# Designing a minibinder against an Azospirillaceae toxin

The target is a toxin from Azospirillaceae, or possibly one domain of it.

Target sequence: MVRYVAPEADIAAFLRRFREAMETHGLDLWPTPKNRKFEDDTGFTKADAELLVRSLRVIDYATGPEPDDNAARSSGEVWVFGREFEGIDLYLKLKLQFSPHVGGTPSACMSFHPQEYPLKQPHWPQRVGTAPVGRKTR

Starting minibinder: PPPPAAARNRRPQDQDDDELEAAMNQALSAEERQRLWEEYLRRRYGPNGAEQYQQREPGQGPYAQYYAGARQRLRRELAA

Predicted starting complex, target first:
Amino acid sequence: MVRYVAPEADIAAFLRRFREAMETHGLDLWPTPKNRKFEDDTGFTKADAELLVRSLRVIDYATGPEPDDNAARSSGEVWVFGREFEGIDLYLKLKLQFSPHVGGTPSACMSFHPQEYPLKQPHWPQRVGTAPVGRKTR
Amino acid sequence: PPPPAAARNRRPQDQDDDELEAAMNQALSAEERQRLWEEYLRRRYGPNGAEQYQQREPGQGPYAQYYAGARQRLRRELAA
């Protein structure tokens, strides 16, 4: 099955909206075992995570938008990014939650932990004639 | 007898981790996700697991000092 690749403009628009939501409401970093283990292992704080997410660029995009599998209760679409941090290739899964109430935090980070498999990043620049095979080389 | 290796790869806590992530995907609020996390801690570490986890200083893992300088560089380079 061929996976949809979002146009660069759509990725940029998502990142801008995510940053705006995060600036206003903070980041809802989900307390999953993988996220907590990364935090414990590296000392990353929520503020560090917010900074790294703010720095994401279109070339970091991997997949999305994709429907949240919770269709009966879904409030947003899932976007996946890859970002390197000090030799760790990070898997970042983001969603703008469809939640208009005052106490909500629309900017959710569902995953913030090392990649378990390499991500394909379709907008990553390639060198002419010697492009790496499906991997980020930086 | 040879293979506890397969049993170790599918220990009950690995199943609990999968179940927790699925439950969090169904949750609609940060408060509900926190409650799920606290129940996970209780199941893994006993009745006081959530309290013991709360008493931990963040970043007390064995490699946290390795990354302290890198986190400081991240803050300097990205916080404009």

All structures here are computed, and every change in binding is a model's assessment of the predicted interface, not a measurement.

## Around the target's R36 and D41

Q: What does Y53Q do in the binder's fourth helix?

A: Predicted binding is essentially unchanged. Y53 only grazes the target's R36 and D40, and glutamine finds no lasting partner, so there seems to be little at stake. The starting design remains the template, the best design so far and the basis of the next step.

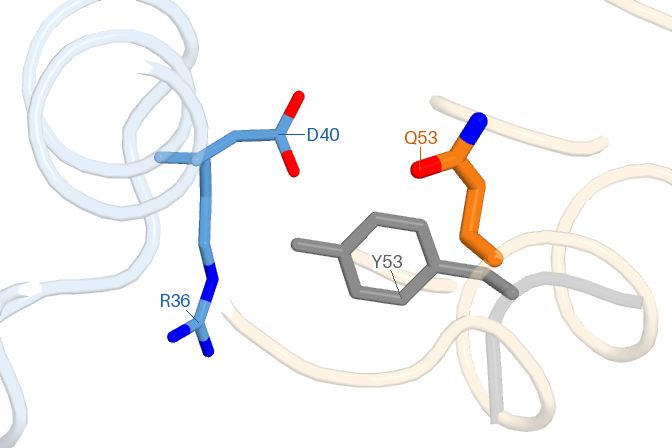
Y53Q beside the target's R36 and D40, with the old side chain in gray, the new one in orange and target residues in blue. These views use one predicted model apiece and draw its polar contacts as dashes; some don't hold up in repeat predictions, and the text doesn't count them.

Q: What about Y63R, in the fifth helix?

A: This change is expected to help, and it enters the template. Tyrosine just brushes the target's D41, whereas arginine lies against it and forms a salt bridge. That charge pair probably outweighs both the nearby positive charge of the target's K37 and a lost backbone hydrogen bond between binder G61 and target D40.

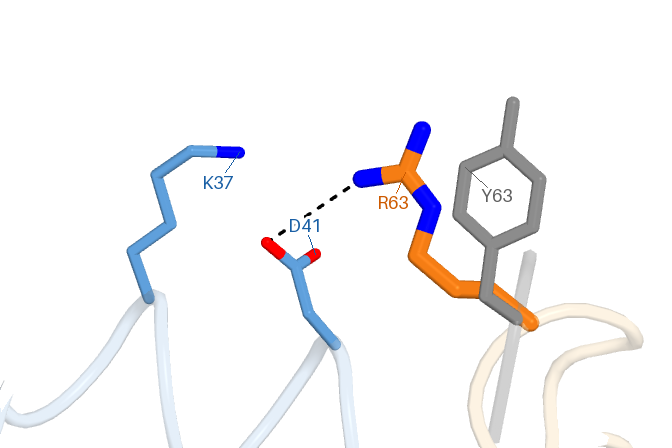
Y63R with the target's K37 and D41.

## The third helix and the loop before it

Q: How do L28I and Y40L fare together?

A: Predicted binding is sharply reduced, and the pair is dropped. In the template, L28 rests against the target's R73 and hydrogen-bonds through its backbone to H101, while binder Y40 covers the target's P33. The variant cannot be placed reliably on the target, and the loss cannot be assigned to either change.

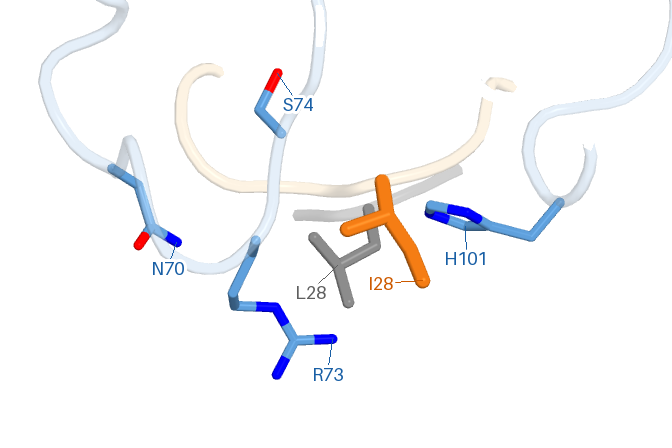
L28I with the target's N70, R73, S74 and H101.

Q: And Y40I alone?

A: It is expected to hurt, so Y40 stays. Isoleucine fails to hold the contact with the target's P33, the binder shifts, and R63 loses its salt bridge to target D41, although binder R11 gains one to target E66. Aromatic rings often stack well against proline, which a shorter, branched side chain may be unable to imitate.

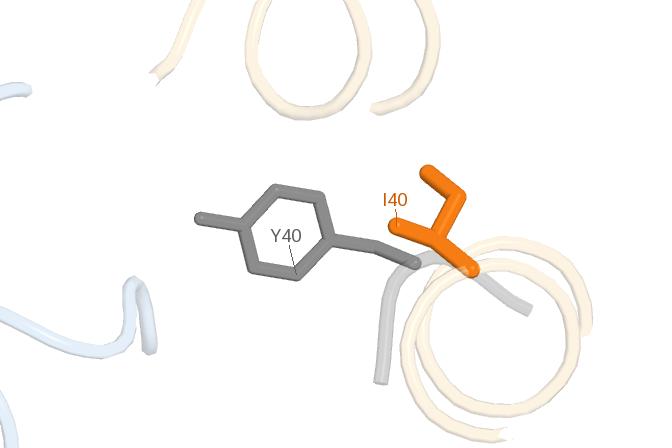
Y40I, with the old binder laid onto the new pose and no target residue close enough to draw.

## The fifth helix along the target's T42 to S55

Q: What happens with Y67H?

A: The variant is expected to be a weaker binder and is set aside. Y67 nestles among the target's T42, E86 and I88; with histidine, the model finds no trustworthy arrangement of the complex. A smaller, more polar ring may fill this partly hydrophobic spot less well.

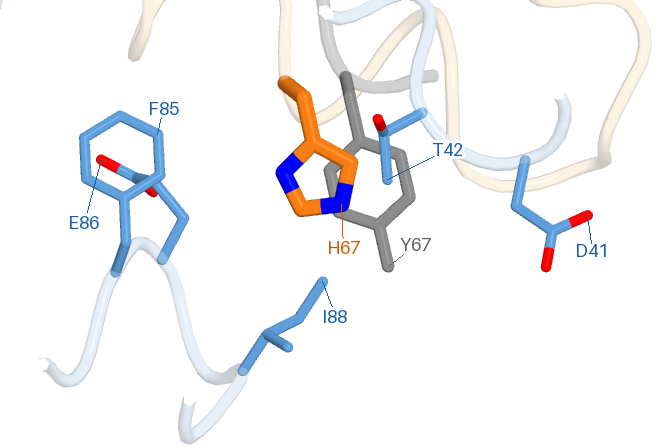
Y67H with the target's D41, T42, F85, E86 and I88.

Q: What comes of combining Y40M with R71K?

A: The combination is expected to hurt badly and is not kept. Besides the Y40 ring on the target's P33, it replaces an arginine that hydrogen-bonds to the backbone of target T42 and G43, lies along G43 and F44, and pairs with D48. Lysine keeps the charge but lacks arginine's broad hydrogen-bonding head. With no dependable pose and two changes at once, the cause stays open.

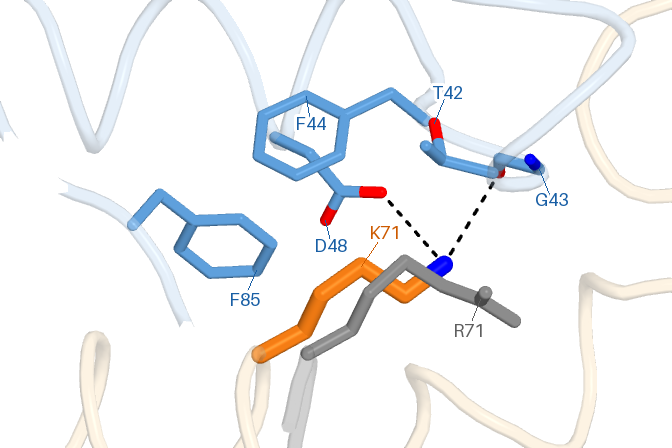
R71K with the target's T42, G43, F44, D48 and F85.

Q: One turn along the helix, what is the effect of R75A?

A: Predicted binding is reduced, and the template keeps R75. Arginine forms a salt bridge with the target's D48 and leans on L51, while alanine has no charge and hardly reaches L51. Binder L74 also loses touch with target F44. Both the charge and the length of arginine appear useful here.

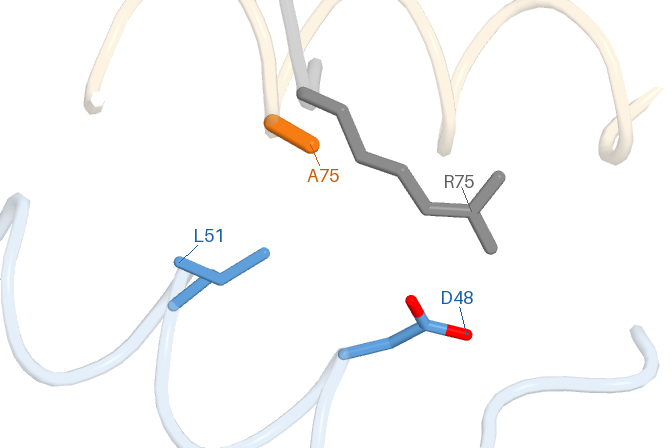
R75A with the target's D48 and L51.

Q: How does the design respond to R44H, in the third helix, plus L78Y?

A: Predicted binding is improved, and both changes carry forward. Position 44 has no stable target contact before or after. Y78 keeps leucine's contacts with the target's L51 and S55 and adds a hydrogen bond from its backbone to R54, while binder L74 and A79 also settle against target L51. A snugger helix end is a plausible explanation, but neither change is tested alone.

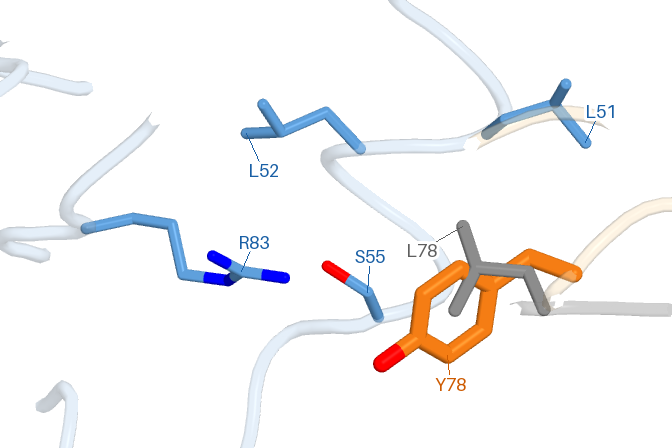
L78Y with the target's L51, L52, S55 and R83.

## Around the target's W30 to P33

Q: What does L20Y do in the second helix?

A: It is expected to make a stronger binder and becomes part of the template. Leucine touches the target's P33; in a shifted pose, tyrosine lies against W30 and P31, surfaces well suited to an aromatic ring. Binder D14 gains a salt bridge to target K93, while binder R33 loses one to target D28. The benefit may therefore come from the whole rearrangement.

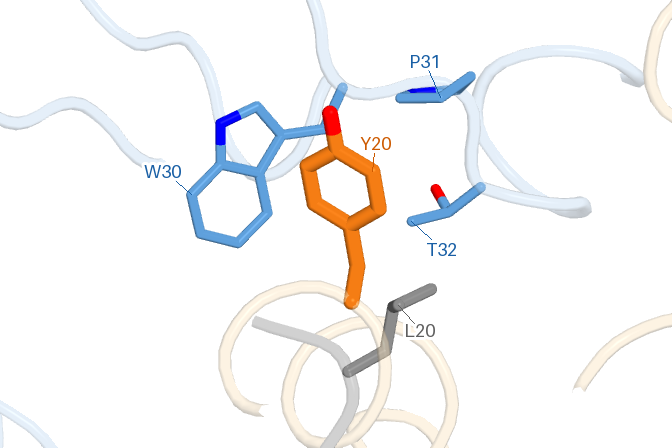
L20Y with the target's W30, P31 and T32, the old binder laid onto the new pose.

Q: What follows from R10Q together with Y45V?

A: These changes are expected to hurt and are left behind. Position 10, in a loop, has no persistent target contact either way. Y45, in the third helix, sits against the target's P33, a contact valine does not keep, and the binder shifts. Losing the ring is the more visible suspect, though this step does not isolate it.

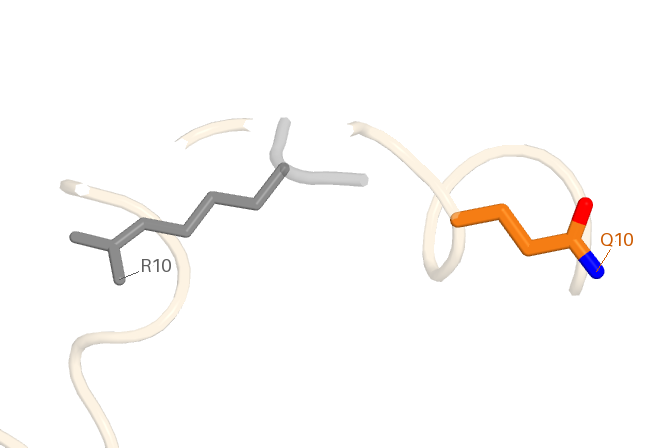
R10Q, with the old binder laid onto the new pose and no target residue near enough to show.

Q: What if E21D shortens an acidic side chain in the second helix?

A: Predicted binding is reduced, so E21 stays. Both acids touch the target's W30, pair with K95 and sit near the like-charged D68. Aspartate trades a hydrogen bond to target N70 for one to H101, and binder M24 loses contact with target W30. Glutamate's reach may fit better, but the contacts do not clearly explain the difference.

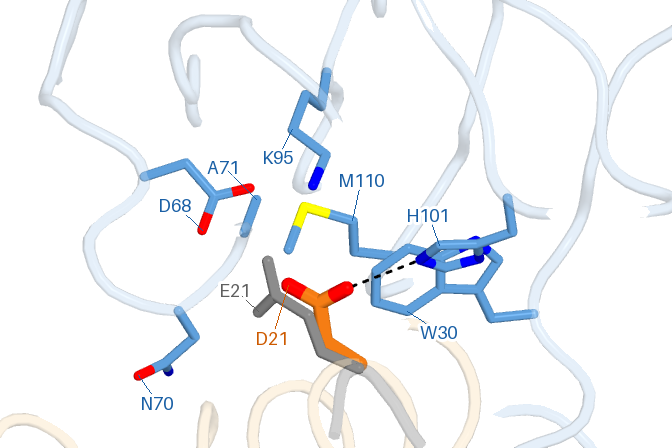
E21D with the target's W30, D68, N70, A71, K95, H101 and M110.

Q: How does W37F, in the third helix, turn out?

A: The change is expected to help, and the template takes it up. Tryptophan spans the target's P31, T32 and P33 and hydrogen-bonds to the P31 backbone; phenylalanine only touches P31. Those local losses cannot explain a gain. The smaller ring may instead let the second helix settle, since binder Q13 now meets target Y91 and E116, and binder D16 hydrogen-bonds to the backbone of target K34.

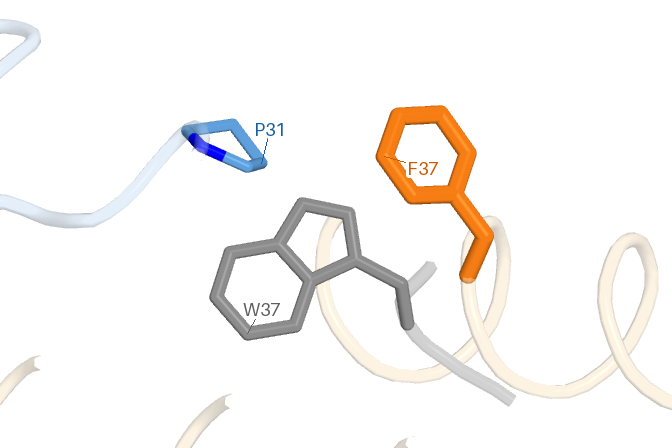
W37F with the target's P31, the old binder laid onto the new pose.

## Near the target's Y117, T42 and R73

Q: What is the result of R11Y with A64I?

A: This variant is expected to be a much weaker binder and is discarded. R11, in a loop, rests on the target's Y117, a contact tyrosine does not maintain. In the fifth helix, isoleucine touches target T42 and G43 but loses alanine's backbone hydrogen bond to D41, and neighboring R63 no longer lies against that aspartate. Extra bulk may pry the backbones apart, though R11Y could also be responsible.

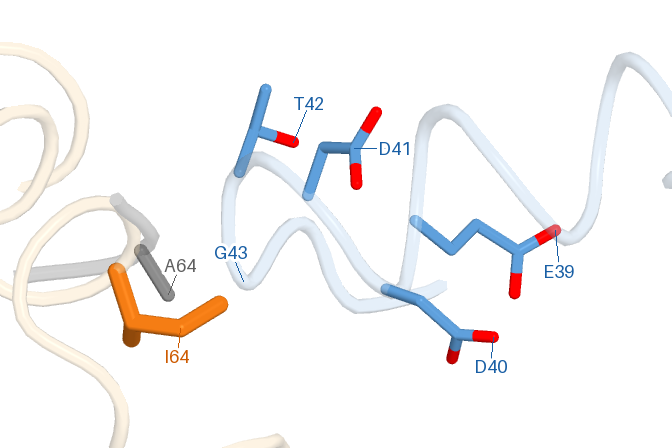
A64I with the target's E39, D40, D41, T42 and G43.

Q: What about N25S, in the second helix?

A: Predicted binding is about the same, and the template retains N25. Asparagine hydrogen-bonds to the backbone of the target's N70 and, through its own backbone, to R73. Serine merely skims R73, suggesting that these bonds add little.

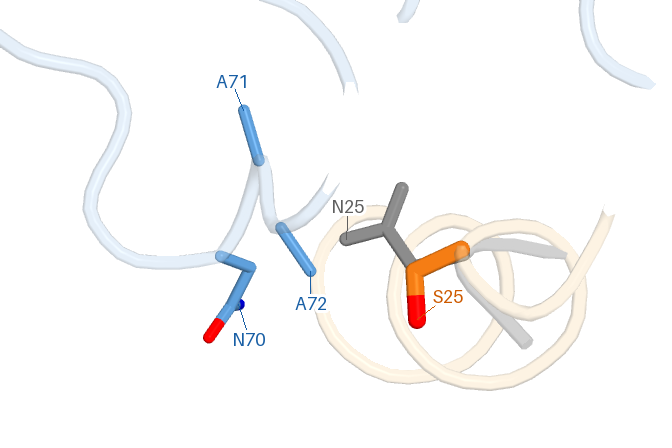
N25S with the target's N70, A71 and A72.

## The target's W30 face and R36

Q: How do D17S and Y53D work out together?

A: Predicted binding is improved, and both join the template. S17 keeps aspartate's contacts with the target's W30 and M110, replaces the salt bridge to K93 with a hydrogen bond, and gives up a hydrogen bond to S111. Position 53 exchanges a contact with target P31 for a salt bridge to R36. That would fit the earlier neutral result for uncharged glutamine, but the template has changed since, and D17S may contribute too.

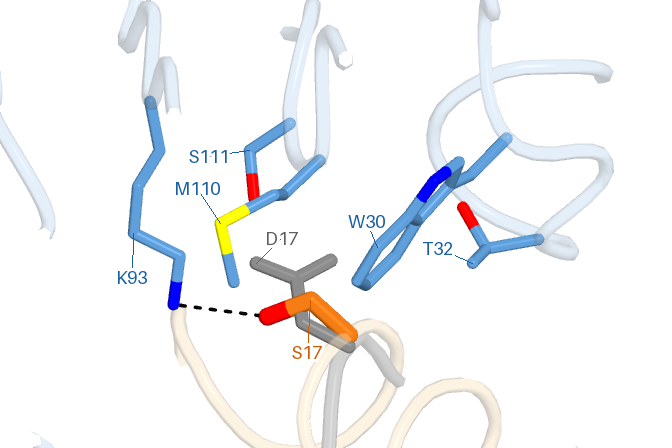
D17S with the target's W30, T32, K93, M110 and S111.

Q: What does Y20E do?

A: It is expected to hurt severely, and Y20 is kept. Glutamate leaves the target's W30 and P31 for P33, the binder shifts, and binder Q13 loses its hold on target Y91 and E116. Together with the step from leucine to tyrosine, this suggests that the site prefers a broad ring and suits a charged group poorly.

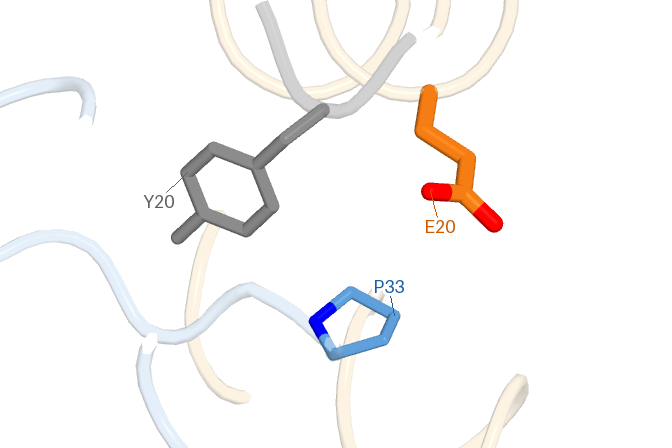
Y20E with the target's P33, the old binder laid onto the new pose.

## The complete interface

The best design carries D17S, L20Y, W37F, R44H, Y53D, Y63R and L78Y. It is expected to be a much stronger binder than the starting design, and its interface is modelled with confidence.

Final minibinder: PPPPAAARNRRPQDQDSDEYEAAMNQALSAEERQRLFEEYLRRHYGPNGAEQDQQREPGQGPRAQYYAGARQRLRREYAA

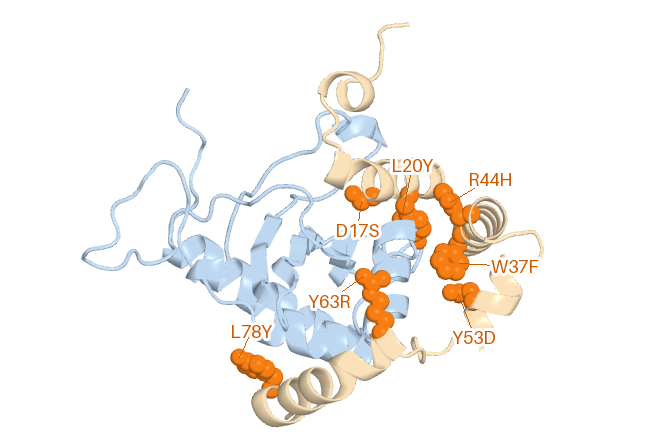
The final complex, with the target in pale blue, the binder in pale orange and side chains that differ from the start as orange spheres.

## What this target wants

The predictions favor aromatic side chains around the target's W30 to P33: tyrosine at binder positions 20 and 40, phenylalanine over tryptophan at 37, and probably tyrosine at 45. Along the fifth helix, they favor Y67 against the target's T42, E86 and I88, with L74 and Y78 covering target L51.

Complementary charges flank these patches. Binder R63 pairs with target D41, binder R71 and R75 with target D48, binder E21 with target K95, and binder D53 with target R36. Evidence from single changes supports R63, R75 and E21, while R71, D53 and Y78 are varied only alongside other changes.

The predictions argue against glutamate at binder position 20, aspartate at 21, isoleucine at 40, histidine at 67 and alanine at 75. More tentatively, they favor keeping position 64 small, where the binder's backbone meets that of the target's D41.